# A nanobody against small ribosomal subunit protein bS6

Target, bS6 from Actinomycetota: MRHYELMVILDPSLDERTVAPSLENFLNVIRNDGGSVEKVDVWGRRRLAYEIDKQAEGIYVVLDLNSEPASVKELDRQLNLNETVLRTKVLRRVVEPRKAARVARAAAKAKNRPEASV

Starting nanobody, numbered sequentially along the chain: QVQLVESGGGVVQPGRSLRLSCAASGFTSRFSEMGWYRQAPGKQRELVASIFDGNDDTNYADSVKGRFTISRDNSKNTMYLQMNSLKPEDTAVYYCAKILIEPGEDEYYWGQGTQVTVSS

Modelled complex:
Amino acid sequence: MRHYELMVILDPSLDERTVAPSLENFLNVIRNDGGSVEKVDVWGRRRLAYEIDKQAEGIYVVLDLNSEPASVKELDRQLNLNETVLRTKVLRRVVEPRKAARVARAAAKAKNRPEASV
Amino acid sequence: QVQLVESGGGVVQPGRSLRLSCAASGFTSRFSEMGWYRQAPGKQRELVASIFDGNDDTNYADSVKGRFTISRDNSKNTMYLQMNSLKPEDTAVYYCAKILIEPGEDEYYWGQGTQVTVSS
Repeated sequence: MRHYELMVILDPSLDERTVAPSLENFLNVIRNDGGSVEKVDVWGRRRLAYEIDKQAEGIYVVLDLNSEPASVKELDRQLNLNETVLRTKVLRRVVEPRKAARVARAAAKAKNRPEASV
Repeated sequence: QVQLVESGGGVVQPGRSLRLSCAASGFTSRFSEMGWYRQAPGKQRELVASIFDGNDDTNYADSVKGRFTISRDNSKNTMYLQMNSLKPEDTAVYYCAKILIEPGEDEYYWGQGTQVTVSS
């Protein structure tokens, strides 16, 4: 079993309260293979950095999973077939030097936010 | 230390093509997107094209649709912008950007920029 993070961006017309329940059937792909869902983190409705399917917003969810690689790949595949899912990304959790990452983020964050017409 | 390095800019005649490259290094694995922005003199920096670091969804400004193509080569940590049928209105400094998607405020990382000049 390996640790994964999965970001799912969903159609903003959905009710935020129904998002976690609606994912439960998909998450059974992980559980049925002996994996576990550690966290379902609903970030809520946010503006997209760019437009997806002529929409300026999406509902962001980040899932913390313990899974076999094949199971998270199948979950990702099933999510991408769903018409309410706009975007997905799977990241394998790797132990990173947090100090180095924090310093890099702080240095770059000094820049102004770009003006974008999306 | 994170770094974005653009290349491929230059001076070309209208109707010609250029291919921009952006090499990324030093980034840890995070939820992100990458894109090309441009800034003409006296104008605000604007999004030209973007690509999500996941299912590779792309987005384009209306002014470049059908002429520009964004792509990635994950094995080289490099993003490209193929710019065809260039017009004088495309003259700008082009910036590579990487956007880290965070629970609070997104974090933007910028390259140094590469000049593209389209003139007869």

All structures and outcomes described here are computed predictions, not measurements.

## F52→W/D53→I

The CDR2 mutant F52→W/D53→I is predicted to bind more weakly than the starting design, which remains the reference. There, F52 lies against target R87 and K89, and D53 forms a salt bridge with that lysine. Isoleucine cannot pair with a charge, a possible cause, but the mutant cannot be placed reliably.

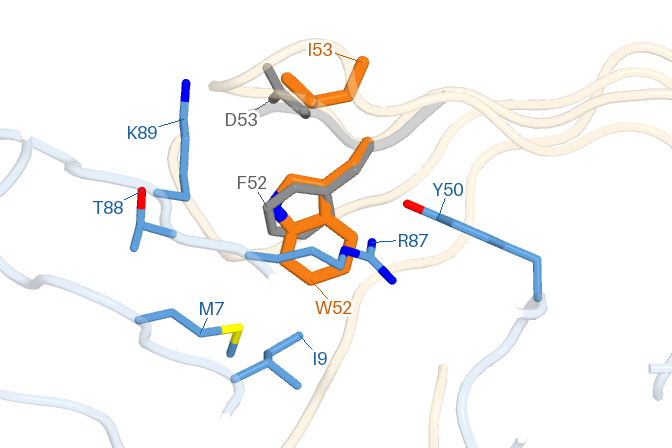
F52→W/D53→I laid onto the reference pose, with old side chains gray, new ones orange and target residues, including R87 and K89, blue. These views use one predicted model apiece and draw its polar contacts as dashes; a bond that most other predictions lack is treated as absent in the text.

## F52→W/E105→G

With F52→W/E105→G, the modelled interaction gets stronger. In a shifted pose, the larger ring keeps target R87 and K89, reaches I9 and T88, and hydrogen-bonds to the T88 backbone, which phenylalanine's ring cannot do. In CDR3, glycine gives up a salt bridge to target R113. Either change may be responsible, and both enter the reference.

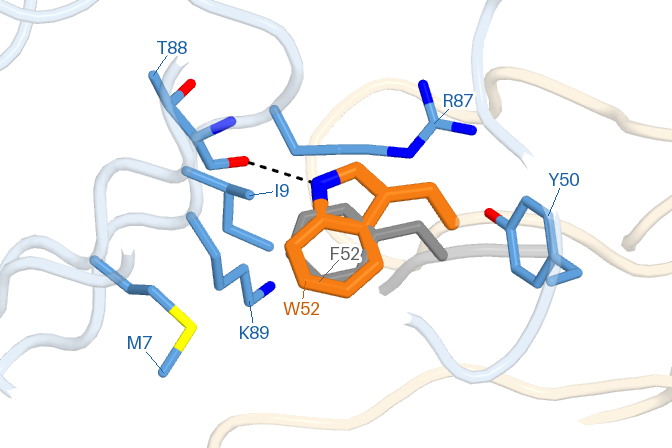
F52→W beside target I9, R87, T88 and K89.

## E102→L/D106→N

Removing two CDR3 charges through E102→L/D106→N is predicted to be neutral. Position 102 bonds to target R46 through its backbone, which leucine preserves. N106 trades a salt bridge with target R46 for hydrogen bonds to R46, Y60 and the R47 backbone. Gains and losses may cancel as the pose shifts, and the reference stands.

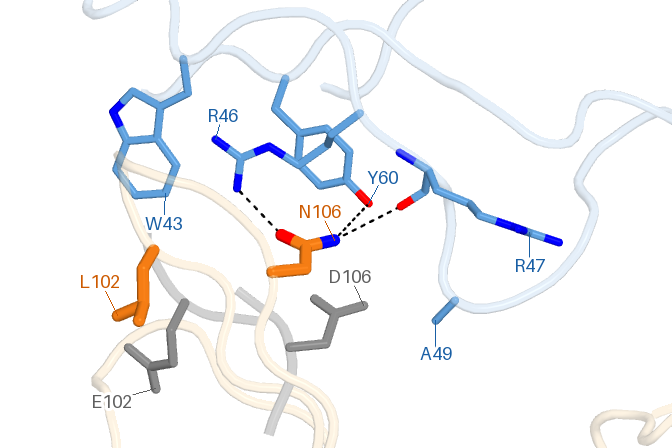
E102→L/D106→N near target R46, R47 and Y60.

## S29→I/D57→N

By the model, S29→I/D57→N is far less likely to bind, and it is dropped. In the reference, the backbone of CDR1 residue S29 bonds to target R93, while D57 in CDR2 pairs with target R87. Losing that charge pair may matter, although no dependable pose emerges to show it.

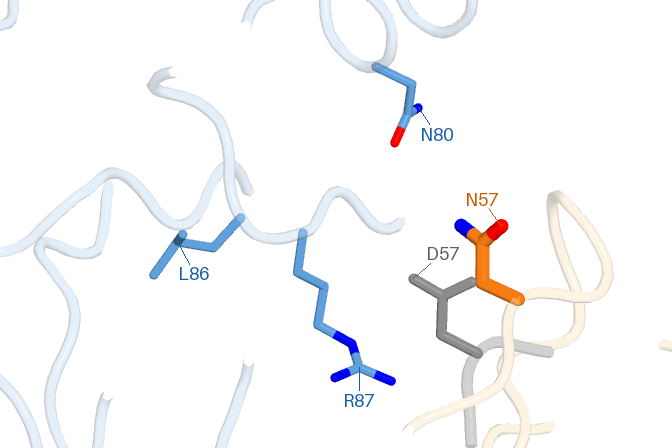
D57→N near target N80, L86 and R87.

## I101→Y/E102→L

Predicted affinity is higher for I101→Y/E102→L, which becomes the reference. In CDR3, tyrosine covers target M7 and Y60 as isoleucine did, and L102 keeps the backbone bond to target R46. An aromatic ring may fit this methionine and tyrosine surface better. However, the pose also shifts, pairing binder R30 with target E5 and binder D57 with target K89, so the cause is uncertain.

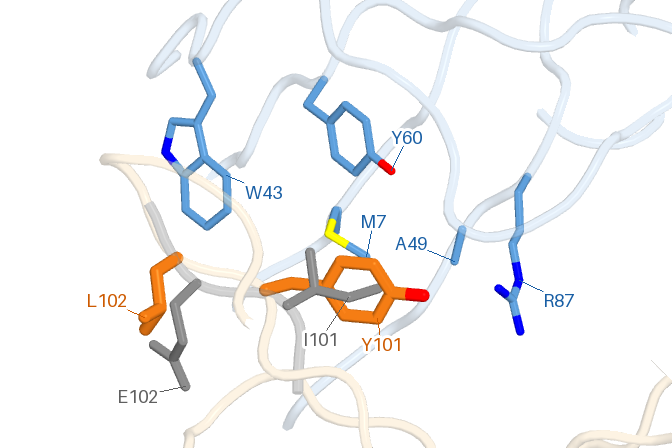
I101→Y/E102→L beside target M7, W43 and Y60.

## F31→Y/W52→Q

F31→Y/W52→Q is predicted to be strongly deleterious and is discarded. F31 in CDR1 normally sits among target M7, V62 and L91, flanked by E5 and K89, while W52 rests on target M7 and K89. Both replacements are more polar, which may suit this largely nonpolar patch poorly, though the mutant's placement is uncertain.

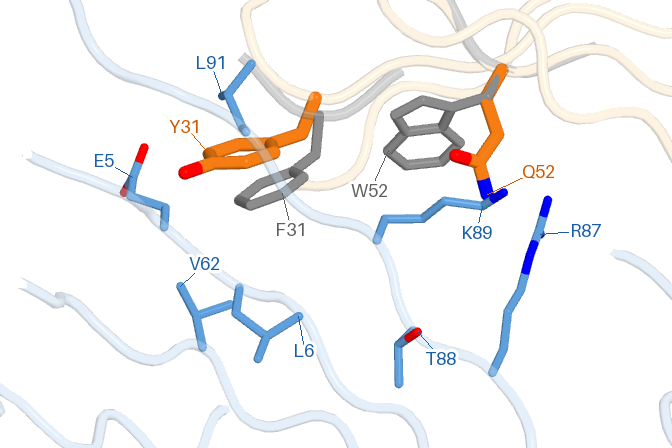
F31→Y/W52→Q laid onto the reference pose near target V62, K89 and L91.

## W52→F/Y101→I

The double reversion W52→F/Y101→I is predicted to weaken binding and is not kept. F52 still meets target M7 and K89, adding R87, and I101 still meets target M7 and Y60. The smaller side chains may seat the binder differently: it shifts, losing the bonds from its R30 to target E5 and from its E33 to target Y50.

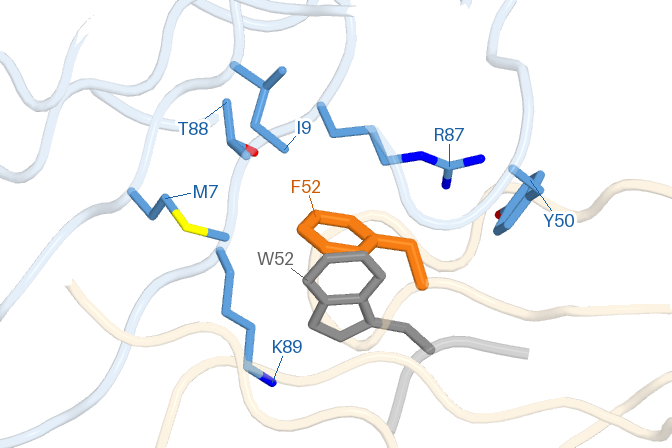
W52→F beside target M7, R87 and K89.

## F31→N/I99→L

The modelled interaction gets much weaker with F31→N/I99→L, so the reference stays. A small amide replaces the ring on the target's M7, V62 and L91 patch, and leucine reshapes the CDR3 residue touching target A49. Lost hydrophobic burial is plausible, but the model settles on no clear arrangement.

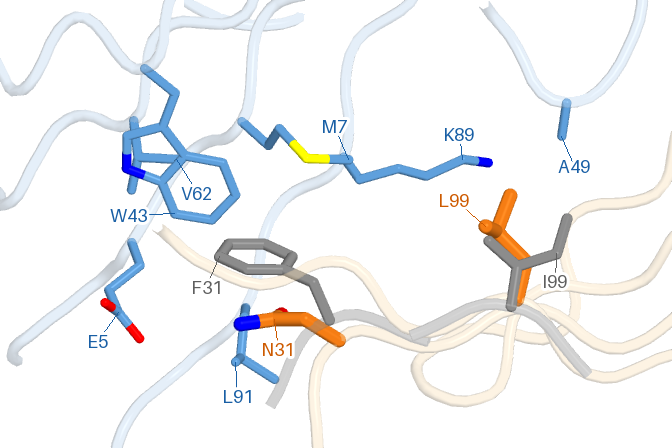
F31→N/I99→L laid onto the reference pose near target M7, A49 and V62.

## Y101→P/G105→S

For Y101→P/G105→S, predicted affinity is far lower, and neither change is retained. Proline removes the aromatic contact with target M7 and Y60, while serine replaces a glycine that only grazes target R46. Both restrict the backbone and might distort CDR3, though no trustworthy complex is available to check.

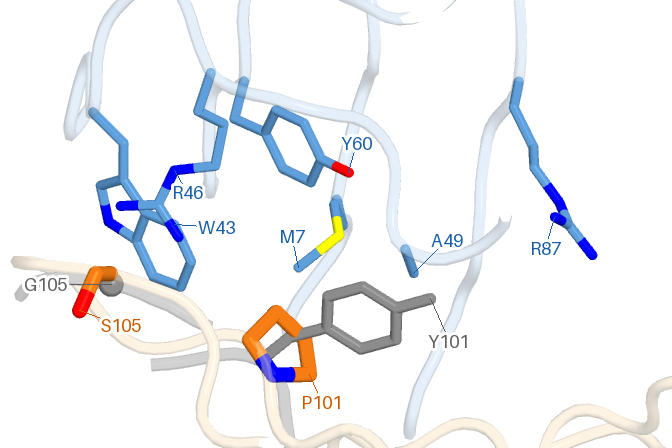
Y101→P/G105→S near target M7, R46 and Y60.

## W52→L/G105→N

W52→L/G105→N is predicted to weaken binding greatly and is set aside. Leucine keeps target K89 but no longer reaches M7, and binder D57 loses its salt bridge to that lysine. N105, like glycine, hardly meets target R46. The contacts point toward the missing indole, without isolating it.

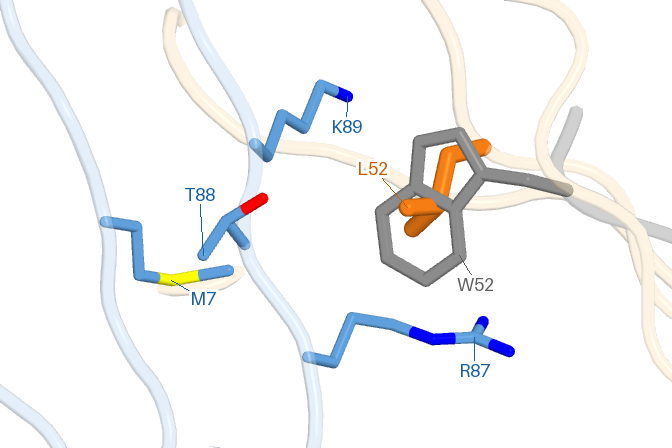
W52→L near target M7 and K89.

## Y101→V/G104→Y

The model makes Y101→V/G104→Y much less likely to bind, leaving the reference in place. Valine offers target M7 and Y60 less surface, and a bulky ring replaces a glycine that skims target R46. Poorer packing and a crowded CDR3 are both conjectures, since the pose is unresolved.

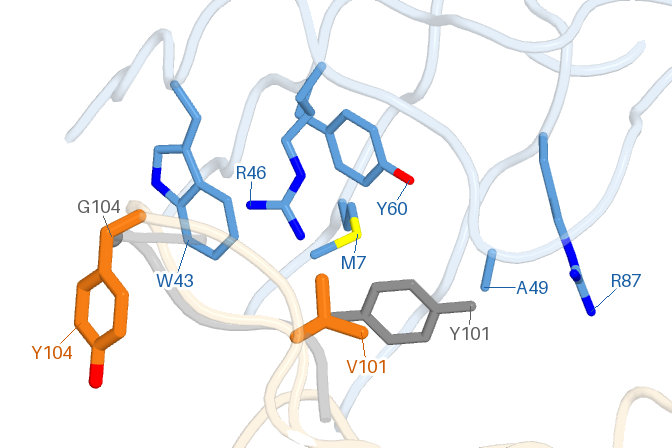
Y101→V/G104→Y near target M7, R46 and Y60.

## R30→K/Y101→R

Predicted affinity is lower with R30→K/Y101→R, which is not adopted. In CDR1, lysine preserves the salt bridge to target E5. R101 still lies on target M7 and Y60, even adding a hydrogen bond to the latter. The pose shifts, but these contacts do not explain the decline.

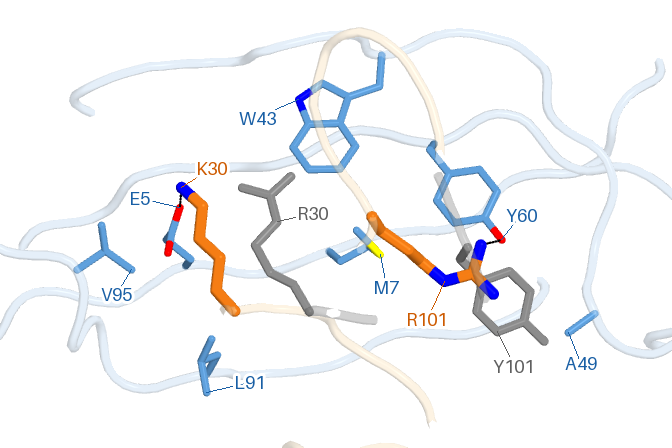
R30→K/Y101→R beside target E5, M7 and Y60.

## N55→D/D106→N

N55→D/D106→N is predicted to be strongly beneficial and becomes the reference. Position 55 in CDR2, previously without a steady partner, now forms a salt bridge with target K89. N106 again exchanges its salt bridge for hydrogen bonds to target R46, Y60 and the R47 backbone, and framework Y37 gains one to the backbone of target A49. D106→N appeared earlier in a neutral mutant, which suggests a role for D55, but the backgrounds differ.

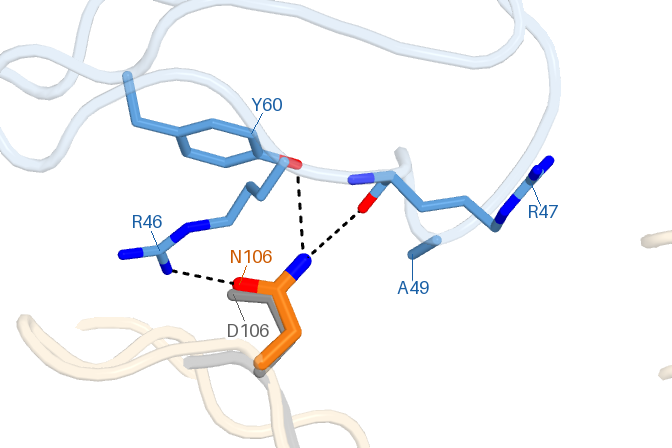
D106→N beside target R46, R47 and Y60.

## F31→V/Y101→E

With F31→V/Y101→E, the modelled interaction gets far weaker, and the reference holds. Of the target patch under F31, valine retains only L91. E101 keeps target M7 but leaves A49, Y60 and R87, pairing with K89 as the pose shifts and binder D55 loses that lysine. The new salt bridge apparently cannot repay the lost packing.

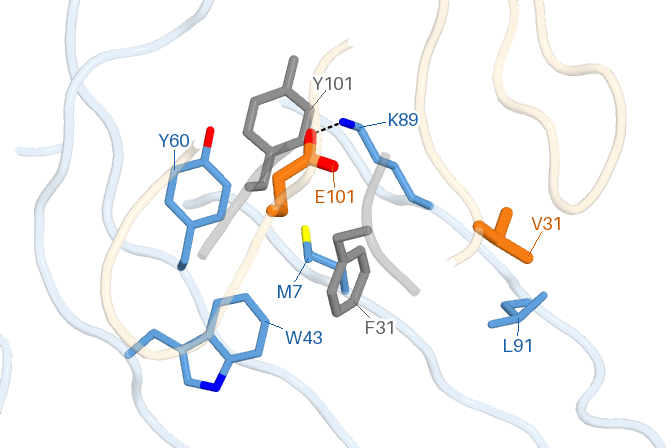
F31→V/Y101→E near target M7, K89 and L91, with the reference laid onto the mutant's pose.

## F31→Y/G105→A

F31→Y/G105→A is predicted to be deleterious and is not carried forward. Tyrosine hydrogen-bonds to target E5 and meets W43, but loses M7 and K89, perhaps because satisfying its hydroxyl displaces the ring. A105 remains marginal to target R46, yet could limit the loop's flexibility.

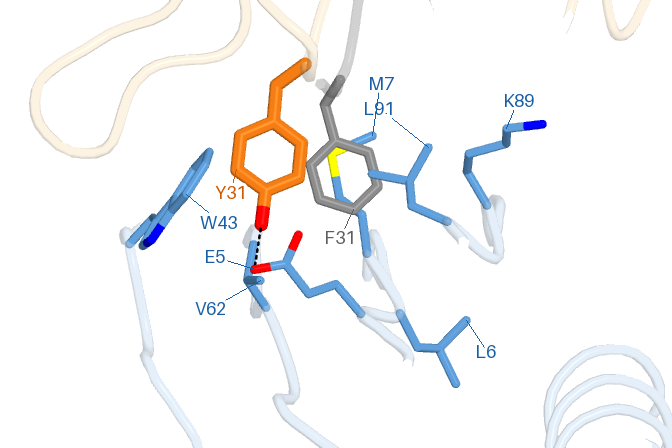
F31→Y among target E5, M7, W43 and V62.

## D53→I/Y108→M

D53→I/Y108→M is predicted to strengthen binding, and both changes are kept. D53 no longer has its original salt bridge to target K89, which may be why isoleucine is tolerated here, although it finds no steady partner either. In CDR3, methionine only brushes target A49, where tyrosine packed. These local contacts do not explain the gain; elsewhere, binder E33 and S50 settle against target Y50.

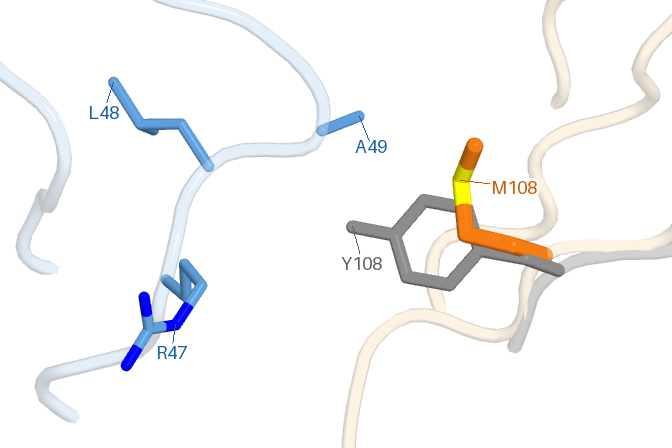
Y108→M near target R47, L48 and A49.

## F52→W/D53→I/N55→D/I101→Y/E102→L/E105→G/D106→N/Y108→M

This last reference is the best design overall, with a confidently modelled interface and far higher predicted affinity than the start.

Its sequence: QVQLVESGGGVVQPGRSLRLSCAASGFTSRFSEMGWYRQAPGKQRELVASIWIGDDDTNYADSVKGRFTISRDNSKNTMYLQMNSLKPEDTAVYYCAKILYLPGGNEMYWGQGTQVTVSS

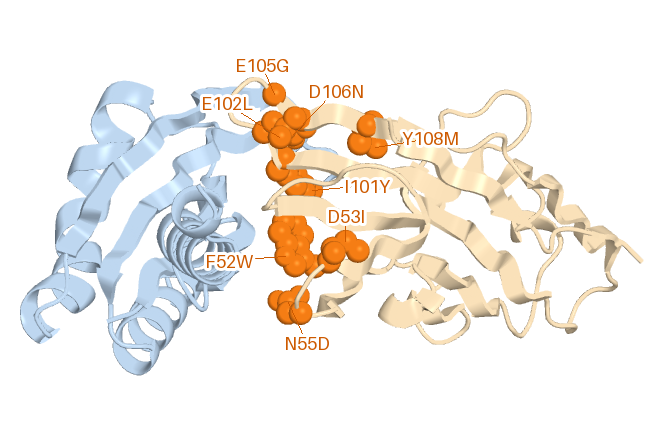
The final complex, with the target pale blue, the binder pale orange and changed side chains as orange spheres.

## What bS6 wants from a binder

The predictions favor aromatic side chains over the target's exposed strands around M7: phenylalanine at binder position 31, tryptophan at 52 and tyrosine at 101. They also favor acidic partners for the neighboring basic residues, with binder D55 and D57 facing target K89 and binder E33 facing target R87.

In the favored design, the binder's N106 side chain and its backbone at 102 and 103 hydrogen-bond to target R46, while binder Y37, L47, S50 and I99 hold the target loop at A49 and Y50.

Changes came in pairs, so individual preferences remain inferences. Within that limit, the predictions argue against smaller or more polar replacements for the three aromatics, against neutralizing D57, and against replacing the CDR3 glycines at 104 and 105.